A tryptophan in a helix near the C-terminus is the most distinctive residue of this site, which also has small and aliphatic helix residues, glycine-containing loops, and several lysines and arginines. The target was the crossover junction endodeoxyribonuclease RuvC from Bacteria candidate phyla, and the binder was a helical minibinder of 77 residues.

Target sequence: MIILGIDPGIGRTGYAFLQKTGSKIALLESGCITTMPGESEAKRLLEIKKDLDLLIKKWQPDRLCLERLFFTTNAKTAMSVSQARGIVLFSGAEHKLKIIELTPLQVKISATGYGKADKGQVQRMVAKLLNLKKIPKPDDAADAAAIAWAGVGRTLDQSQ

Starting binder sequence: SLTEEGIRIFRRRYAQLSEDQRTRLDNKVQVVRVKVELGDPIDEDGFRDQLAEIAPEDSPDEIDEFLFAMLAYAKSQ

Predicted complex (target, then binder):
Amino acid sequence: MIILGIDPGIGRTGYAFLQKTGSKIALLESGCITTMPGESEAKRLLEIKKDLDLLIKKWQPDRLCLERLFFTTNAKTAMSVSQARGIVLFSGAEHKLKIIELTPLQVKISATGYGKADKGQVQRMVAKLLNLKKIPKPDDAADAAAIAWAGVGRTLDQSQ
Amino acid sequence: SLTEEGIRIFRRRYAQLSEDQRTRLDNKVQVVRVKVELGDPIDEDGFRDQLAEIAPEDSPDEIDEFLFAMLAYAKSQ
Repeated sequence: MIILGIDPGIGRTGYAFLQKTGSKIALLESGCITTMPGESEAKRLLEIKKDLDLLIKKWQPDRLCLERLFFTTNAKTAMSVSQARGIVLFSGAEHKLKIIELTPLQVKISATGYGKADKGQVQRMVAKLLNLKKIPKPDDAADAAAIAWAGVGRTLDQSQ
Repeated sequence: SLTEEGIRIFRRRYAQLSEDQRTRLDNKVQVVRVKVELGDPIDEDGFRDQLAEIAPEDSPDEIDEFLFAMLAYAKSQ
């Protein structure tokens, strides 16, 4: 089973592919899709879609995992994250991936067993859980790996 | 010993779980093992809540026993 975790953003979209084989979970690839602020929003979203489609074709994941949007501190940030998130969901649906949505609290609890864990604690735990020598770079990639880890431990039953 | 009893209880409960429940429980065991390795504190209430999600038919007392068993098993690894 291959799980794709996504941390969406129009300028930076973090991704991580994990493979579960029996009880073992390994990192296949992580990284960050970047776009340039001098380009139109439409062109930036197209670049995200193109790069994401190539990665999905490469690894053929079974699941796509991302965080739910609950609270934002400003409308401009919320809009750009929502646009990137929409492209990610569209690509996942187009490739017929099973979509798992997680709260930030669910990701923290899944990775550390502690809902008040800070970002550094989550990233450090995920690196150890995946047997990595160091935390993935950039931070967006590390965050996507935590989302993917949390997605492995989720049931596919979304009818609840 | 309490440790041996915990491991026995865990293995019995594990054998009764579905594949999806086992996958979720395996992840919790690995998180406990890594926290012990790092010397990090274990939030037992947080793990209790996660076990209640895995085994929703268990009573609170059954979840307490399961938590004890899971912690004993994970620490023995």

All structures and effects on binding described here were computed by a predictive model, not measured in a laboratory. Each trial applied changes to the best binder so far, called the parent sequence, and was compared with it.

Trial 1 changed Val34 to Ile in helix 2 and Glu53 to Lys in helix 3, and it scored below the starting design. Neither binder could be placed reliably on the target, so there were no contacts to explain the drop. Both changes were discarded.

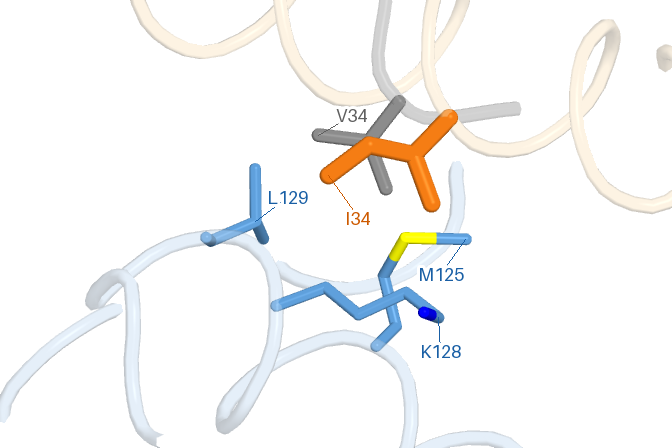
Val34 to Ile beside target Met125, Lys128 and Leu129, with the old side chain in gray, the new one in orange and target residues in blue. Here and below, any dashes link polar atoms that lie close in one sampled model; the text counts only contacts that most of the models share.

Trial 2 made three changes in helix 2, Asp26 to Leu, Glu37 to Gln and Leu38 to Arg, which together were computed to be unfavorable. The binder's position remained uncertain. Removing two acids and adding an arginine might suit a site with so many basic residues poorly, but no dependable structure backed that guess.

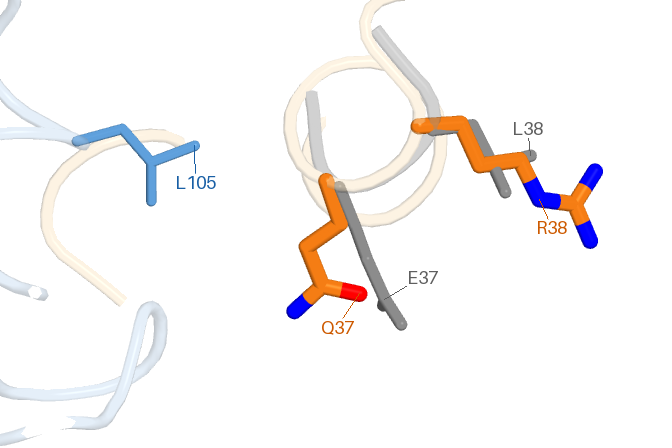
Leu38 to Arg and Glu37 to Gln with target Leu105, the old binder superimposed on the new pose.

Trial 3 changed Arg24 to Leu in helix 2 and was predicted to boost binding. The binder now took up a well-defined position, with Leu24 resting against target Gly153. Glycine has no side chain, so a nonpolar group can lie directly against its backbone. The next target residue is Arg154, and removing a positive charge from its vicinity may also have helped. This design became the parent sequence.

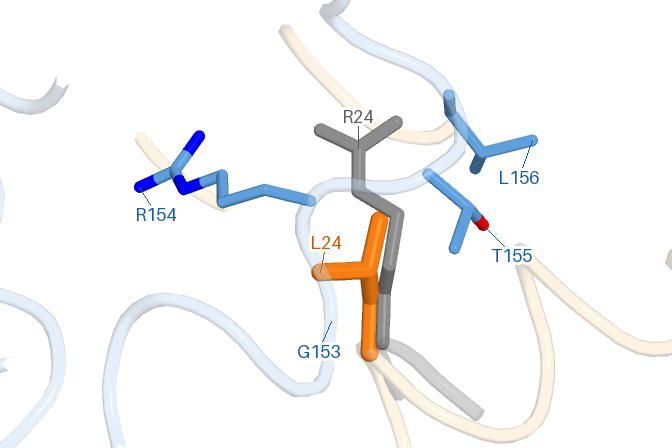
Arg24 to Leu with target Gly153, Arg154, Thr155 and Leu156.

In trial 4, the neighboring change Thr23 to Tyr scored below the new parent sequence. The threonine had touched target Lys20, whereas the tyrosine variant could no longer be docked with confidence. The aromatic ring may have been too bulky for that spot, and it was not kept.

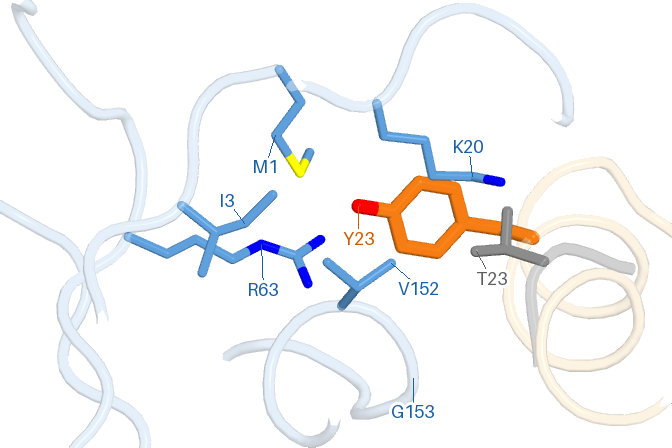
Thr23 to Tyr with target Met1, Ile3, Lys20, Arg63, Val152 and Gly153.

Trial 5 combined Asp20 to His, Gln21 to Trp and Val31 to Arg, all in helix 2, and was predicted to bind far more weakly. In the parent sequence, Asp20 grazed target Thr155, Gln21 had no consistent partner, and Val31 sat against target Ala111, Thr112 and Leu129. The variant lost its defined placement. A long, charged arginine on that largely nonpolar patch was the obvious suspect, although the three changes were not separated.

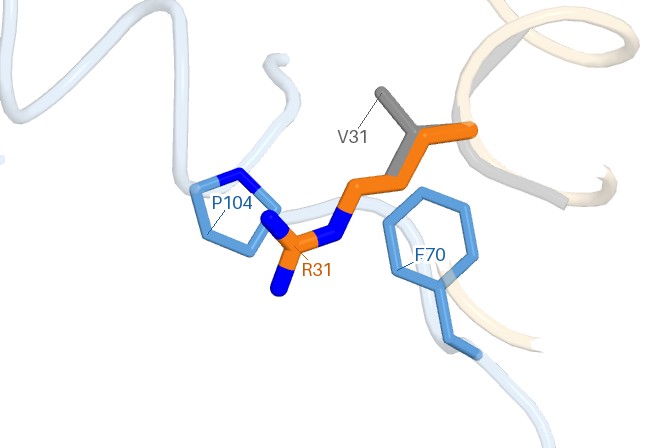
Val31 to Arg with target Phe70 and Pro104, the old binder superimposed on the new pose.

Trial 6 changed Thr23 to Asp and Leu24 to Met, and it scored above the parent sequence. Asp23 kept the contact with target Lys20 and added a salt bridge, which neutral threonine could not form. Met24, longer and more flexible than leucine, reached target Arg154 as well as Gly153. Nearby, binder Asp26 paired with target Lys20, while binder Asp20 paired with target Arg63 and settled against Gly153. Binder Asp43 lost contact with target Tyr114. Better charge pairing along helix 2 plausibly drove the gain, and both changes were carried forward.

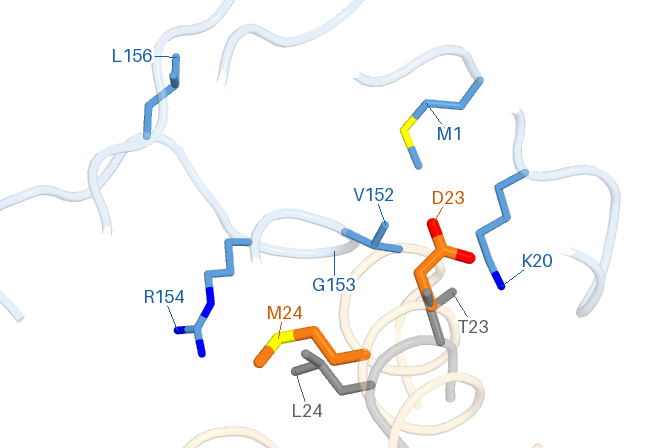
Thr23 to Asp and Leu24 to Met with target Met1, Lys20, Val152, Gly153, Arg154 and Leu156.

Trial 7, Ala55 to Val in the loop after helix 3, was predicted to diminish binding. Neither side chain made a lasting contact with the target. Even so, binder Asp20 lost its hold on target Arg63 and Gly153, and Met24 no longer reached target Arg154. Any effect was presumably indirect, perhaps through a shift in how the binder sat. The parent sequence was unchanged.

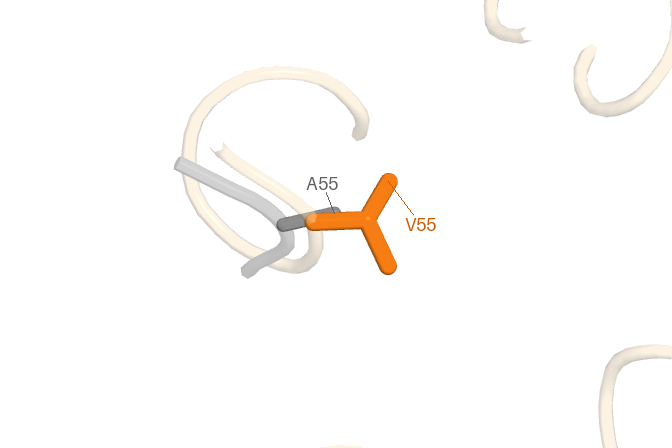
Ala55 to Val, with no target residue close enough to be drawn.

Trial 8 changed Leu2 to Glu in helix 1, Gly46 to Ala in helix 3 and Phe66 to Leu in helix 4, and the set was computed to be favorable. Positions 2 and 66 had no steady contact with the target before or after, while Ala46 gained a glancing touch with target Gly113. Binder Lys28 was no longer close to the like charge of target Arg154, though Met24 also lost contact with that arginine. Reduced repulsion could have helped, as could alanine's greater helix propensity than glycine, but no single change could be credited. All three entered the parent sequence.

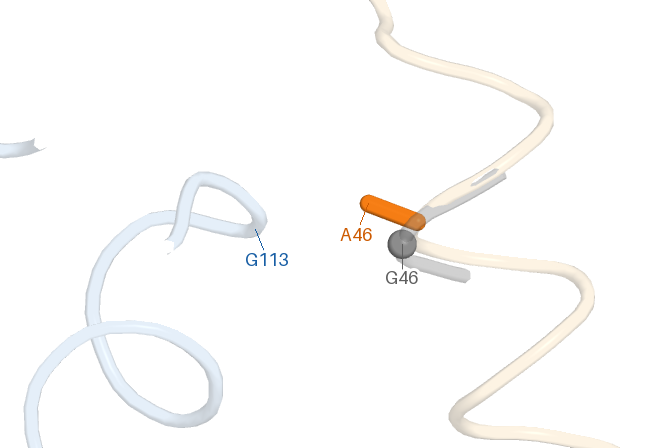
Gly46 to Ala with target Gly113.

Trial 9 paired Lys35 to Ala in helix 2 with Glu53 to Gln in helix 3 and scored far below the parent sequence. Lys35 had hydrogen-bonded to the backbone of target Thr112 and lain against Met125, and alanine kept only the Met125 contact. Glu53 had formed a salt bridge with target Arg154, which neutral glutamine merely brushed. Binder Asp20 and Asp26 lost their salt bridges too. New contacts from binder Leu38, Pro41 and Asp43 to target Met125, Tyr114 and Gly113, respectively, evidently did not compensate. Each change removed a polar interaction, so either or both could have been responsible.

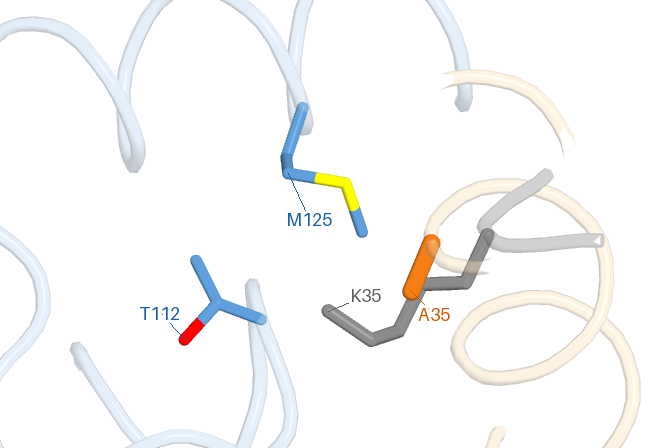
Lys35 to Ala with target Thr112 and Met125.

In trial 10, Glu37 to Arg in helix 2 was predicted to diminish binding sharply. Glu37 had made only marginal contact with target Lys128, yet with arginine the binder had no reliable position. The likely reason was that the change put a positive charge near that lysine. Charges act over a distance, so a residue that hardly touches the target can still matter.

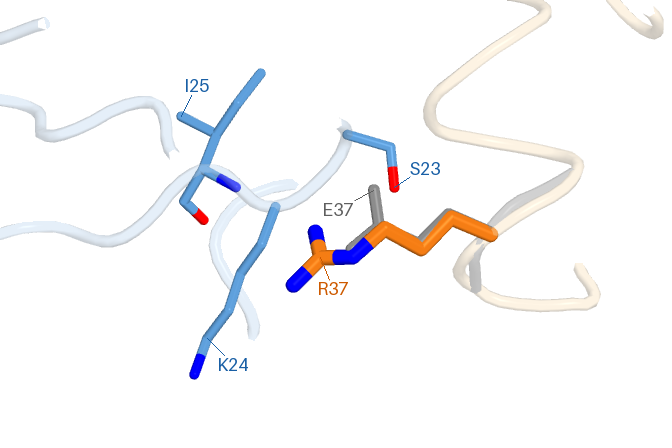
Glu37 to Arg with target Ser23, Lys24 and Ile25, the old binder superimposed on the new pose.

Trial 11 changed Val34 to Ala and Ala46 to Arg, a pair computed to be strongly unfavorable. Val34 had nestled among target Met125, Lys128 and Leu129, and Ala46 had just reached target Gly113. The variant gave no trustworthy complex. Shrinking the valine probably gave up nonpolar packing, and the arginine added bulk and positive charge close to the target, but their shares of the loss were unknown.

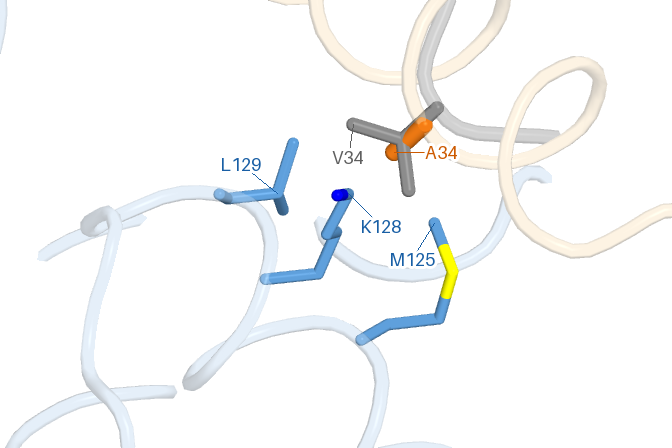
Val34 to Ala with target Met125, Lys128 and Leu129.

Trial 12 introduced Met24 to Tyr in helix 2 with Gln50 to Lys and Ile54 to Leu in helix 3, and it scored far below the parent sequence. Met24 had covered target Gly153, Gln50 had leaned on target Ile109, and Ile54 had no regular contact with the target. Afterward the binding mode was uncertain. A rigid ring at position 24 or an added positive charge at 50 could each have interfered.

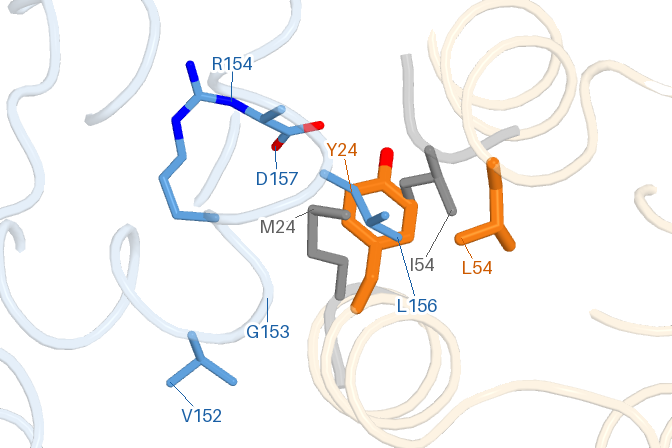
Met24 to Tyr and Ile54 to Leu with target Val152, Gly153, Arg154, Leu156 and Asp157.

With Phe47 to Tyr in helix 3, the design in trial 13 was predicted to bind more weakly. Both rings lay against target Gly113, and the only contact lost was a distant one, between binder Asp20 and target Gly153. The contacts therefore explained little. The added hydroxyl may have been costly to bury without a hydrogen-bond partner. Phenylalanine stayed.

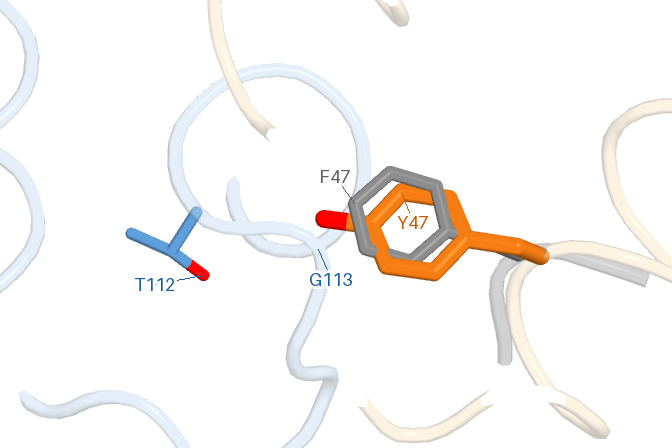
Phe47 to Tyr with target Thr112 and Gly113.

Trial 14 changed Met24 to Ser and Gln30 to Tyr, both in helix 2, and was computed to be highly unfavorable. Met24 had contacted target Gly153 and Gln30 had rested on the site's tryptophan, Trp149, but the variant could not be positioned with confidence. Serine was probably too short and polar to replace methionine, and tyrosine may have crowded the tryptophan. Neither change was tested alone.

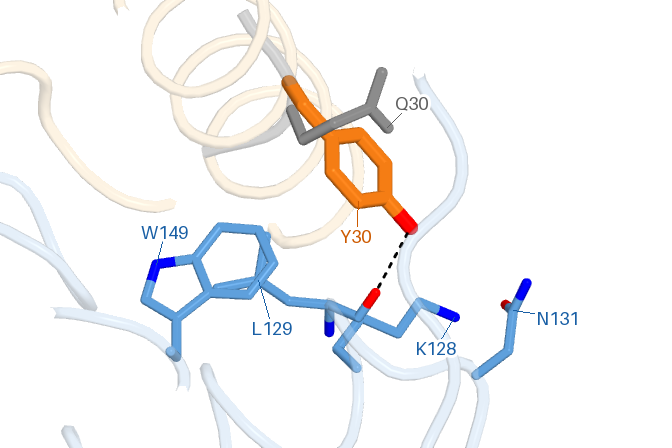
Gln30 to Tyr with target Lys128, Leu129, Asn131 and Trp149.

Trial 15 combined Lys28 to Ala in helix 2 with Ala55 to Val in the loop, and the result was predicted to bind far more tightly. Lys28 had only skimmed target Ile109 and Ser110, and neither new side chain made steady contact with the target. The gains came elsewhere, as binder Met24 returned to target Arg154 and binder Glu53 formed a hydrogen bond to target Gln106. Ala55 to Val alone had been unfavorable in trial 7, which pointed to Lys28 to Ala as the useful change, although the parent sequence had differed then. Removing a long, positive side chain with no acidic partner on the target may have let its neighbors seat better. Both changes were kept.

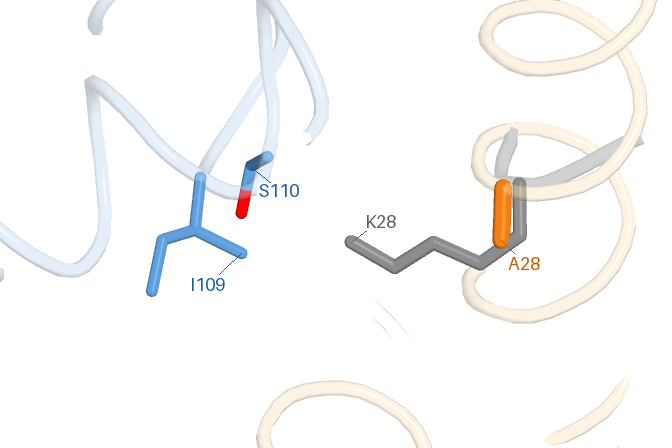
Lys28 to Ala with target Ile109 and Ser110.

Trial 16, Lys35 to Glu, scored far below this parent sequence. Glutamate still lay against target Met125, but the hydrogen bond to the Thr112 backbone was gone. Binder Asp20 also parted from target Thr155, and Val31 from target Trp149. A lysine can donate a hydrogen bond to a backbone carbonyl, which neither glutamate nor the alanine of trial 9 can do with its side chain. Both results suggested that this bond mattered.

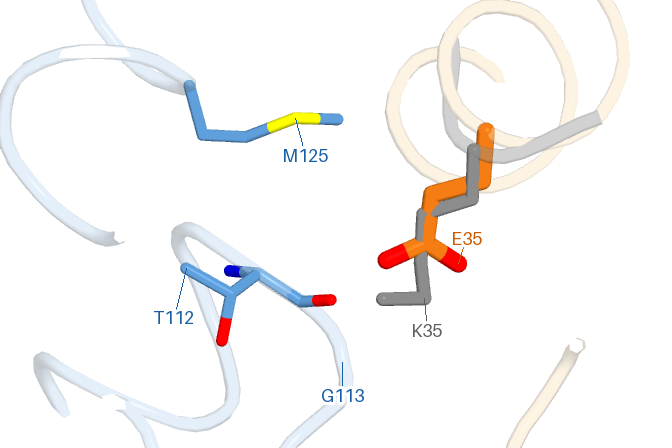
Lys35 to Glu with target Thr112, Gly113 and Met125.

In trial 17, Asp20 to Asn and Asp23 to Val were together predicted to diminish binding. Asn20 stayed against target Gly153 but lost the salt bridge to Arg63 and the contact with Thr155. Val23 touched target Lys20, Val152 and Gly153 but could not form a salt bridge. Binder Asp26 also disengaged from target Lys20 and Ser23, and binder Asn27 lost its hydrogen bond to the backbone of target Trp149. Broader nonpolar contact apparently could not replace the charge pairs, and the aspartates were retained.

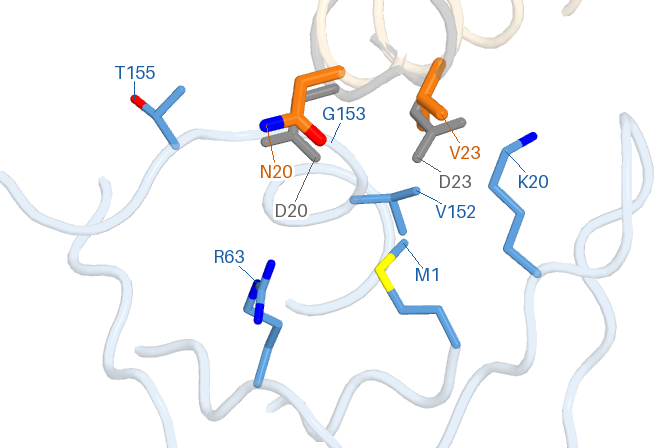
Asp23 to Val and Asp20 to Asn with target Met1, Lys20, Arg63, Val152, Gly153 and Thr155.

Trial 18 changed Val34 to Phe and Leu38 to Glu in helix 2, and it scored below the parent sequence. Phe34 contacted target Met125, Lys128 and Leu129 just as valine had, while Glu38 swapped leucine's packing against Lys128 for a salt bridge. However, binder Gln30 and Val31 both came away from target Trp149, and Lys35 from target Met125. The larger ring may have propped the helix off the surface, though the glutamate could also have contributed. Neither change was kept.

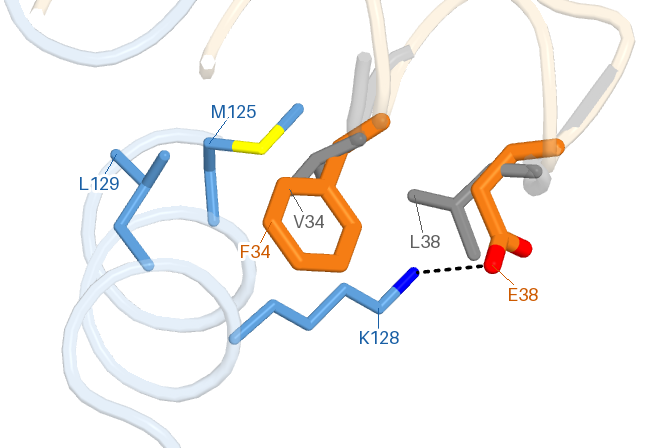
Val34 to Phe and Leu38 to Glu with target Met125, Lys128 and Leu129.

The best design overall came from trial 15. It scored far above the starting design and had a confidently predicted interface. Relative to the start, it carried Leu2 to Glu, Thr23 to Asp, Arg24 to Met, Lys28 to Ala, Gly46 to Ala, Ala55 to Val and Phe66 to Leu.

Final binder sequence: SETEEGIRIFRRRYAQLSEDQRDMLDNAVQVVRVKVELGDPIDEDAFRDQLAEIVPEDSPDEIDELLFAMLAYAKSQ

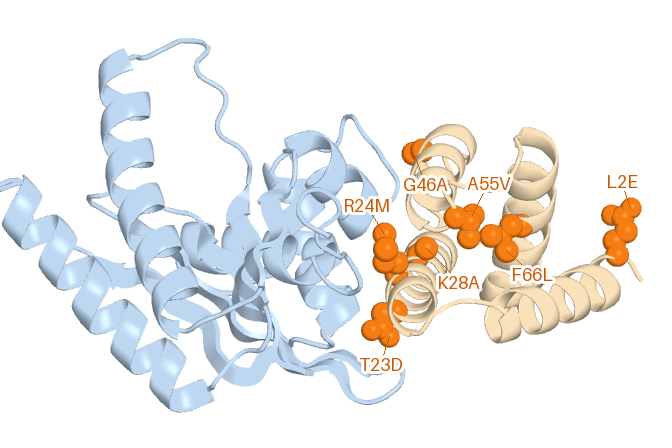
The whole final complex, with the target in pale blue, the binder in pale orange and side chains that differ from the start as orange spheres.

For this target, the predictions favored an interface carried mainly by binder helix 2. Its early turns did best with acids, Asp20 pairing with target Arg63, and Asp23 and Asp26 with target Lys20. Position 24 suited a flexible nonpolar side chain, such as methionine, over target Gly153 and Arg154. Farther along, binder Asn27, Gln30 and Val31 met target Trp149, the compact valines at 31 and 34 covered the patch around target Leu129, and Leu38 lay against target Lys128. Position 35 favored lysine, probably as a hydrogen-bond donor to the target backbone at Thr112. Helix 3 added Phe47 against target Gly113, Gln50 against target Ile109, and an acid at 53 for target Gln106 and Arg154.

The predictions argued against a positive charge at binder position 37, and probably at 24 and 28, as well as an acid at 35 and tyrosine at 23 or 47. Less certainly, because those changes came in combinations, they also disfavored neutralizing the interface acids, putting a charge at 31, and making the side chain at 34 either smaller or larger.